A helical minibinder against Flavobacterium ribonuclease Z

The starting design is a 65-residue minibinder whose two helices lie against ribonuclease Z from Flavobacterium, possibly a single domain of it. All structures and binding changes described here are computed, and none has been checked by experiment.

Target: MKVEAHGHTNILKDTQGDLTAFIMKVSHEHKSFSDKNLVVDLSAHQSLTKKHLIEFTPLCRMHSKGKKSFVIVCENVNFTEMPKELVVVPTRQEALDLIEMDEIERDLGF

Starting design: MSELERARRELKERAKSLLRAFRERYAEAIRRGGRAGRRAYRRDRRFYRRELREIARRRALLEAA

Computed backbone of the complex, before any changes:
Amino acid sequence: MKVEAHGHTNILKDTQGDLTAFIMKVSHEHKSFSDKNLVVDLSAHQSLTKKHLIEFTPLCRMHSKGKKSFVIVCENVNFTEMPKELVVVPTRQEALDLIEMDEIERDLGF
Amino acid sequence: MSELERARRELKERAKSLLRAFRERYAEAIRRGGRAGRRAYRRDRRFYRRELREIARRRALLEAA
Repeated sequence: MKVEAHGHTNILKDTQGDLTAFIMKVSHEHKSFSDKNLVVDLSAHQSLTKKHLIEFTPLCRMHSKGKKSFVIVCENVNFTEMPKELVVVPTRQEALDLIEMDEIERDLGF
Repeated sequence: MSELERARRELKERAKSLLRAFRERYAEAIRRGGRAGRRAYRRDRRFYRRELREIARRRALLEAA
């Protein structure tokens, strides 16, 4: 797993190709990431489906309790079939843009 | 309702409207898909980001009062 700090956001890239192991590692170490927004970068994976991405739901729920954004980067998926509670975008830039809007909304105190 | 409370509520409602509009445009861009969808989304984000940051600035000034 590769970790990149980007302001108020950590970008976690899966480098191993074992999605279940990646989710378990991030979940186990989650206290280290809970104070920032998270981008989960799955761009190295070539053939992910809704079934694969649903496995992130518990991690997404855990992270959202701290009122920080959780966004998955994954290209070449059918975005209309993705789980509704997961935010899936095609590129890191789109994830960072969406997170910026979330932060502005949170700063407004809604 | 005080003038200050009214001003805060108006900023909140304006921000909620802008965020809804942004998210609807974003969802449309994702459904459209591909490079065309992403380009359409990127063209609009500068406007929404600027407007929402201005609202945040105005709200911070009201809270400091």

The binder sits mainly along the target's acidic helix, Q93 to L108. On binder helix 1, K12, A15 and K16 surround target F110, F22 covers L98 and M101, and R23 forms salt bridges with D102 and E105. Further along, Y26, I30 and R31 reach target V89, F79 and T80, respectively. Binder helix 2 offers arginines to target E75, D97 and E100, and L52 to I104. Throughout, residues numbered above 65 are the target's. Each mutant is made from, and compared with, the parent sequence, meaning the best design so far.

Mutant 1. R23Q is predicted to weaken binding. The binder's arginine pairs with target D102 and E105, and glutamine is both shorter and uncharged. It may give up those salt bridges without enough in return, though the mutant cannot be placed reliably enough to tell.

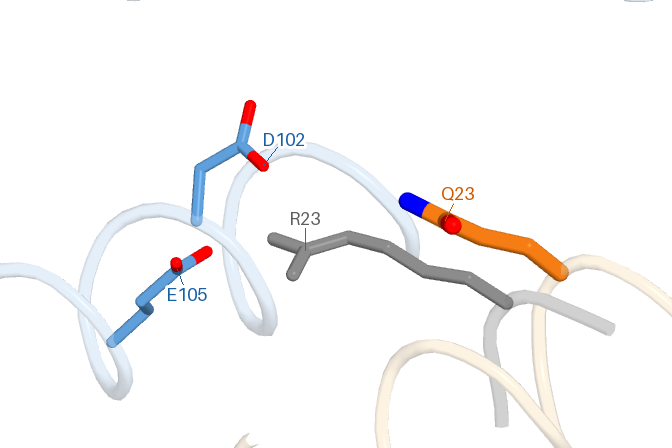
R23Q near target D102 and E105, with the old side chain gray, the new one orange and target residues blue. Dashes in these pictures mark polar contacts in a single prediction; the discussion ignores those that don't recur across predictions.

Mutant 2. With I30V, R42A and L52M, computed binding goes down. In the parent sequence, I30 rests on target F79, R42 only grazes T91 and E94, and L52 meets I104. The new arrangement is uncertain, so no single swap can be blamed.

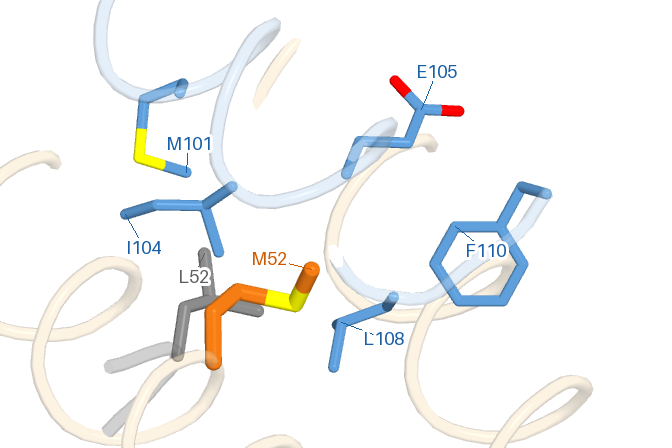
L52M among target M101, I104, E105, L108 and F110.

Mutant 3. The pair L52I and R53Y is predicted to be deleterious. It changes the branching of the side chain against target I104 and removes the charge that pairs with E100. Without a dependable model of the complex, the cause stays open.

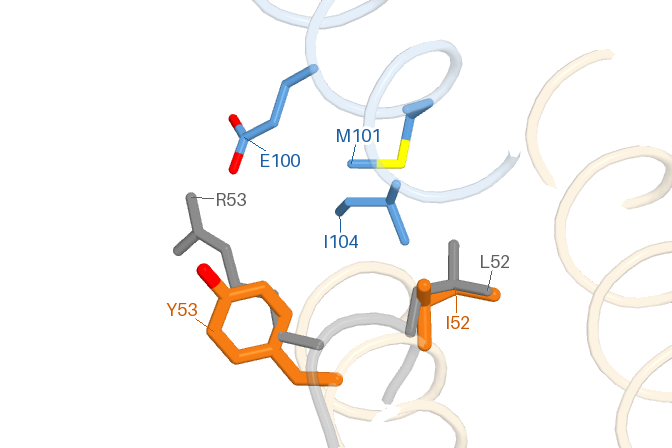
L52I and R53Y beside target E100, M101 and I104.

Mutant 4. K12Y is predicted to be damaging. The binder's lysine lies against target F110. A rigid aromatic ring may be harder to fit there than a flexible chain, but the mutant's position is too uncertain to show this.

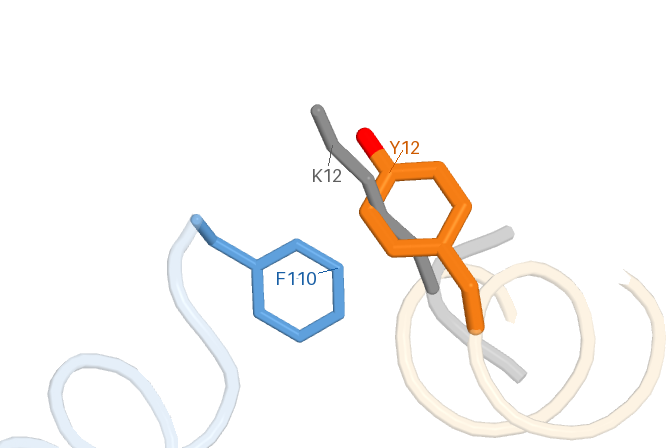
K12Y next to target F110.

Mutant 5. The mutant carrying I30R, R45F and A56K is predicted to bind far more tightly. R30 keeps the contact with target F79. F45 gives up a salt bridge to D97 but still lies against that residue and now covers M101. Where A56 only brushes L108, K56 reaches I104 and pairs with D107. Binder L19 also picks up F110. Added nonpolar burial and the new charge pair probably contribute, though their shares cannot be separated. This becomes the parent sequence.

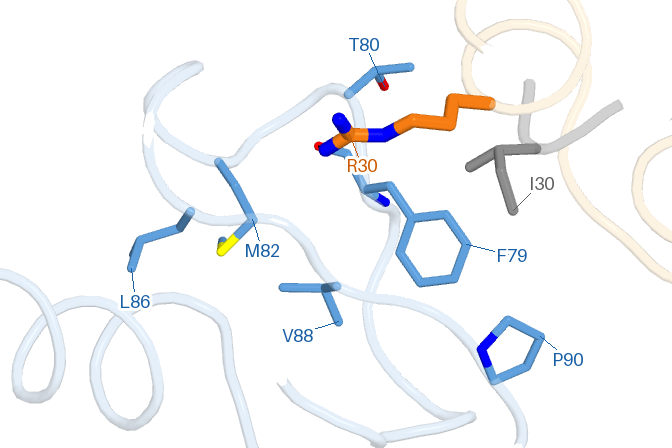
I30R with target F79, T80, M82, V88 and P90.

Mutant 6. Combining L19I, R38E and F45L is predicted to weaken binding. I19 loses target M101, E38 moves onto F79, and L45 adds L98 to its neighbors. The binder shifts, and although R42 now pairs with E94, its Y26, R31 and Y41 lose L98, T80 and E94, respectively. These scattered losses may outweigh the gains.

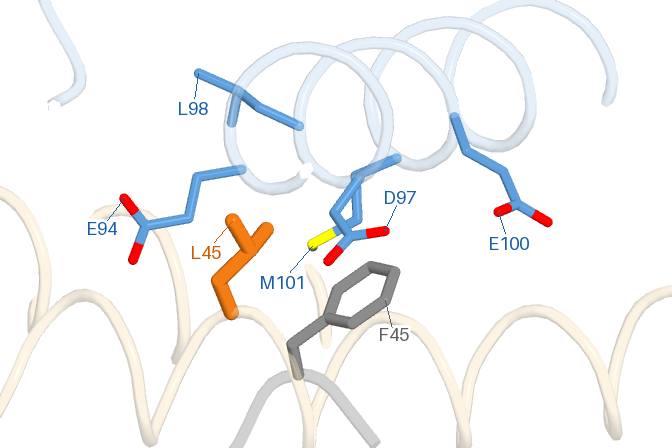
F45L facing target D97, L98 and M101.

Mutant 7. Computed binding goes down sharply with R23K and L52A. Lysine keeps the salt bridge to target E105 but not to D102. A52 still meets M101 and I104, with much less side chain to bury, and binder R31 loses T80. Either swap could account for the drop.

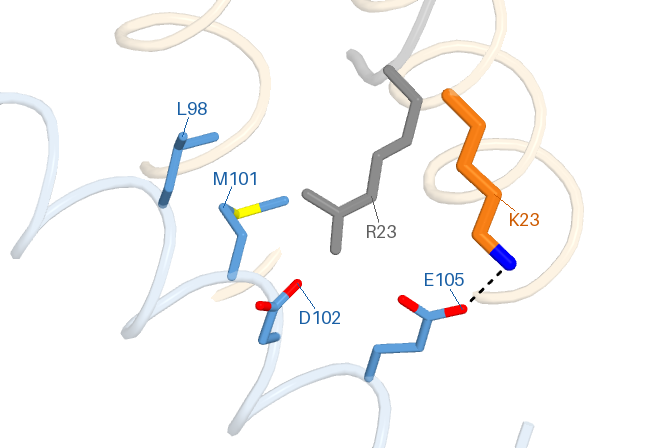
R23K near target D102 and E105.

Mutant 8. L19K with R30Y is predicted to be strongly deleterious. K19 leaves target F110 and takes over the salt bridges to D102 and E105, which binder R23 loses. Y30 hydrogen-bonds to the backbone of V77 and N78, while the binder shifts and Y26 comes away from L98. The new polar contacts seem to come at the expense of established ones.

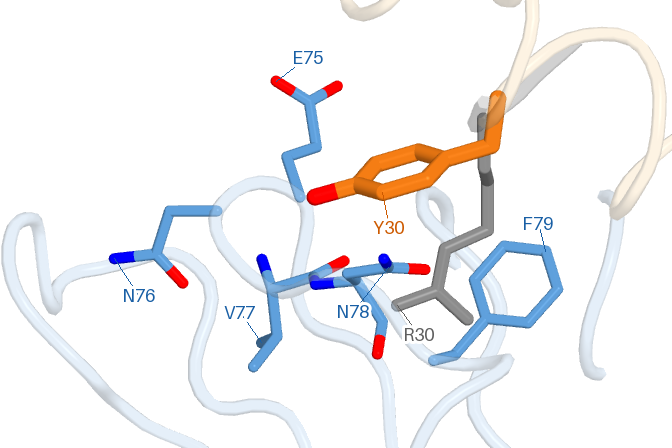
R30Y near target V77, N78 and F79, with the old binder laid onto the new pose.

Mutant 9. A15I, F22V and Y41F together are predicted to be highly damaging. The swaps add bulk beside target F110, remove the ring covering L98 and M101, and drop a hydroxyl near E94 and D97. Crowding or lost burial is plausible, but no trustworthy bound structure emerges.

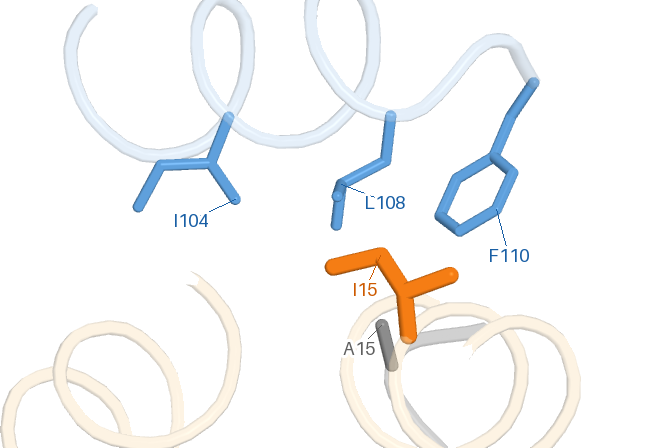
A15I near target I104, L108 and F110, with the mutant laid onto the earlier design's pose.

Mutant 10. Y41F alone is predicted to be beneficial. The ring stays against target E94 and D97 and also reaches L98, while binder L19 loses M101. The hydroxyl makes no evident hydrogen bond, so removing it may allow a closer nonpolar fit. The swap is kept, and the drop in mutant 9 now points to A15I, F22V or both.

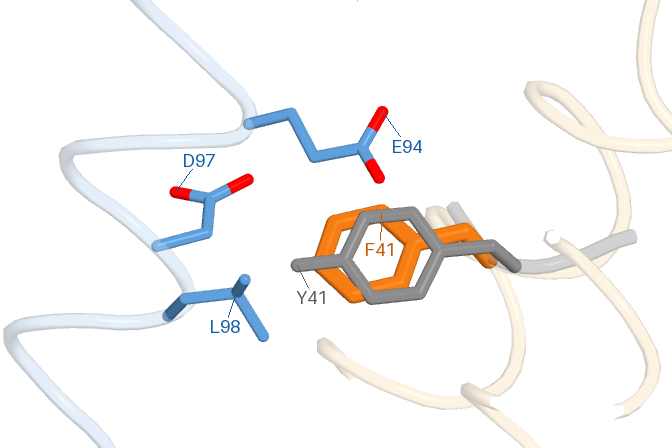
Y41F against target E94, D97 and L98.

Mutant 11. With R30P, the binder is predicted to bind more weakly. Proline still touches target F79, but binder F41 loses D97. Proline lacks the backbone NH that a helix relies on, so it may distort this part of helix 1.

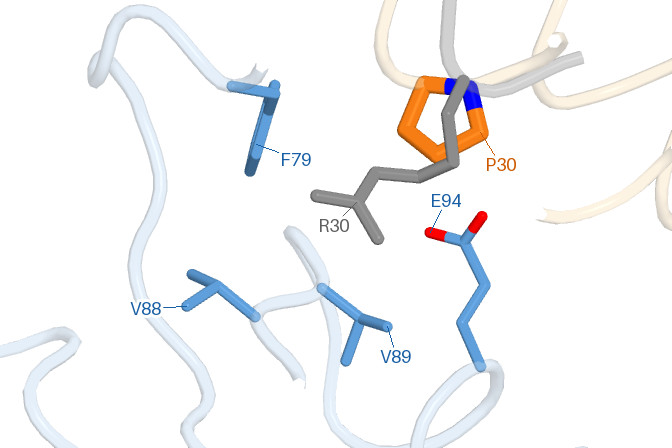
R30P near target F79, V88, V89 and E94.

Mutant 12. R53L is predicted to be advantageous. The binder trades a salt bridge to target E100 for nonpolar contact with I104, which L52 and K56 give up, and L19 regains M101. A compact aliphatic side chain apparently serves better here than the charge pair. This swap joins the parent sequence.

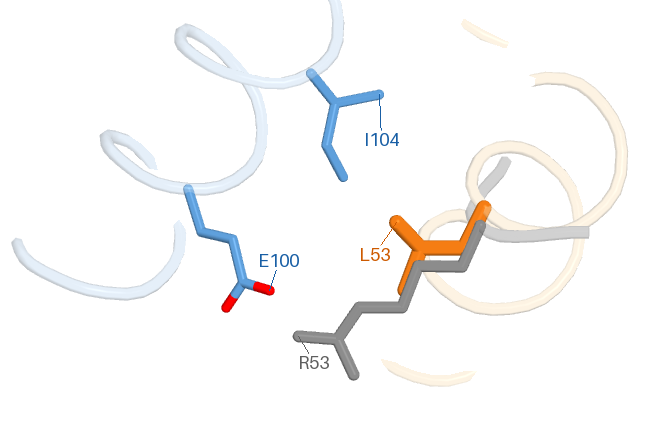
R53L with target E100 and I104.

Mutant 13. Computed binding goes up with R23Y and R30V. Y23 replaces the salt bridges with hydrogen bonds to target D102 and E105, including the D102 backbone, and also lies against L98 and E105. V30 keeps the contacts with F79 and P90 that R30 has in this parent, but not its salt bridge to E94. Binder R38 loses P90. Tyrosine's mix of burial and hydrogen bonding may help, though neither swap is isolated. Both are carried forward.

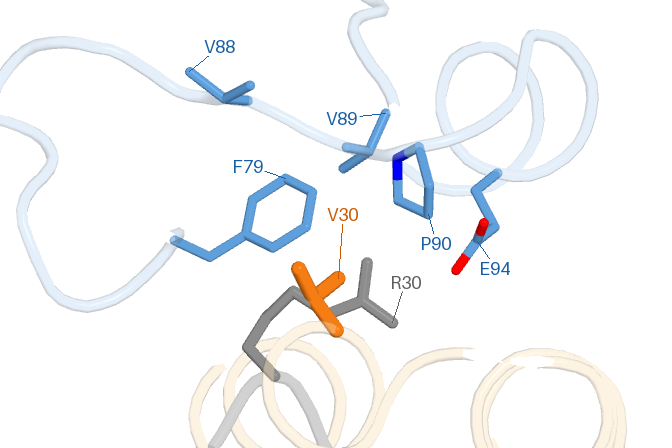
R30V beside target F79, P90 and E94.

Mutant 14. The set R25K, Y26A and D44A is predicted to be neutral. Binder positions 25 and 44 have no lasting target contact before or after. A26 only skims target L98, where tyrosine rests firmly, but binder F41 picks up that contact and may compensate. The parent sequence stays.

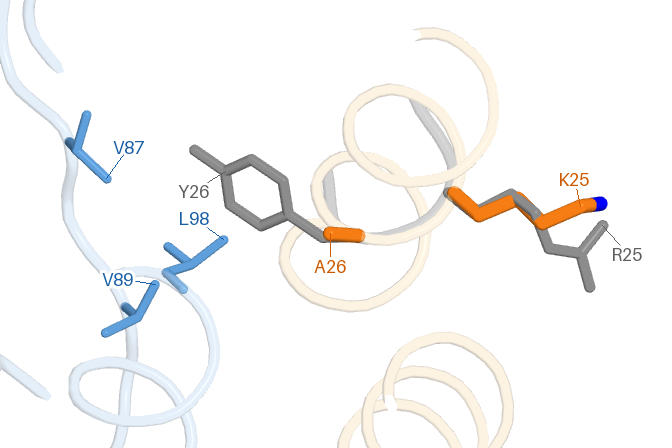
Y26A and R25K with target V87, V89 and L98.

Mutant 15. K12L is predicted to be tolerated, with binding about unchanged. Leucine meets target F110 just as lysine does, suggesting that the contact relies on aliphatic carbon more than charge. The swap is not kept.

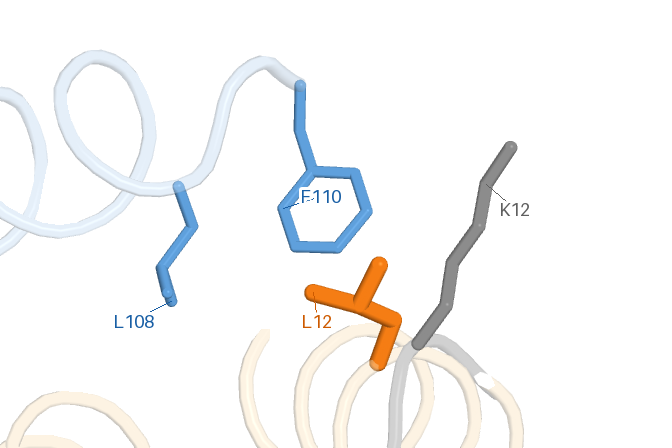
K12L near target L108 and F110.

Mutant 16. E3P leaves computed binding about level. Neither residue engages the target, and proline is usually easy to accommodate in a helix's first turn. The parent sequence is retained.

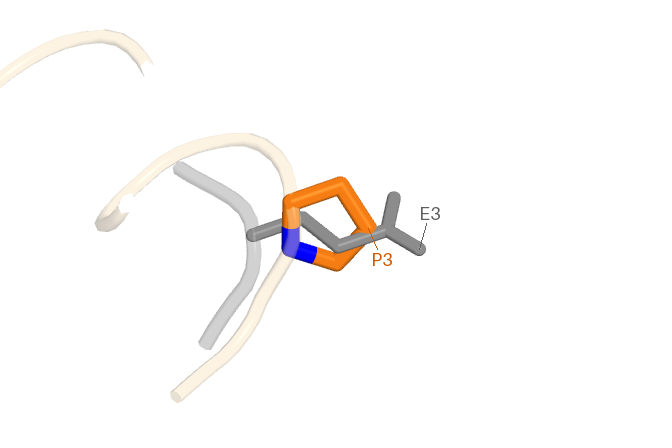
E3P, with no target residue close enough to be drawn.

The best design is mutant 13, which differs from the start by R23Y, I30V, Y41F, R45F, R53L and A56K. It is predicted to bind far more tightly than the starting design, and its interface is modelled with confidence.

Final design: MSELERARRELKERAKSLLRAFYERYAEAVRRGGRAGRRAFRRDFRFYRRELLEIKRRRALLEAA

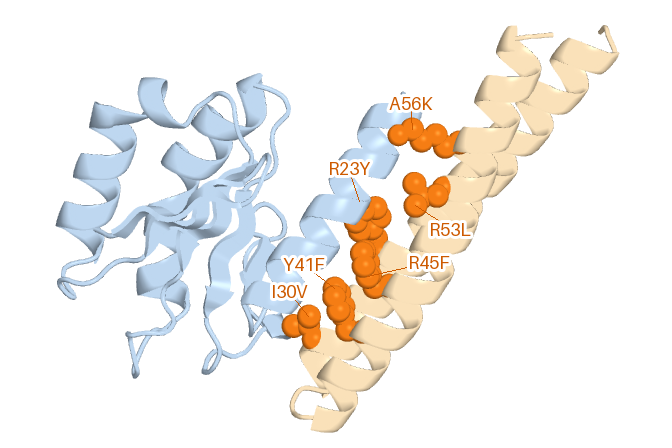
The whole final complex, with the target pale blue, the binder pale orange and side chains that differ from the start as orange spheres.

The predictions favor covering the nonpolar surface of the target's acidic helix, L98, M101 and I104, rather than giving every acid an arginine. Binder F22, F41, F45, L52 and L53 supply that cover, with single swaps supporting phenylalanine at 41 and leucine at 53. Polar contacts accompany it: Y23 hydrogen-bonds to target D102 and E105, R49 pairs with E100, K56 pairs with D107, and R59 holds the backbone of D107 and L108. At one end, target F110 sits against binder A15, K16, L19 and a lysine or leucine at 12. At the other, valine at 30 fits against F79 and P90.

The predictions disfavor tyrosine at binder position 12, glutamine at 23 and proline at 30. Shrinking F22 or L52, enlarging A15, replacing L19 and placing lysine at 23 also call for caution, although each appears only alongside other swaps.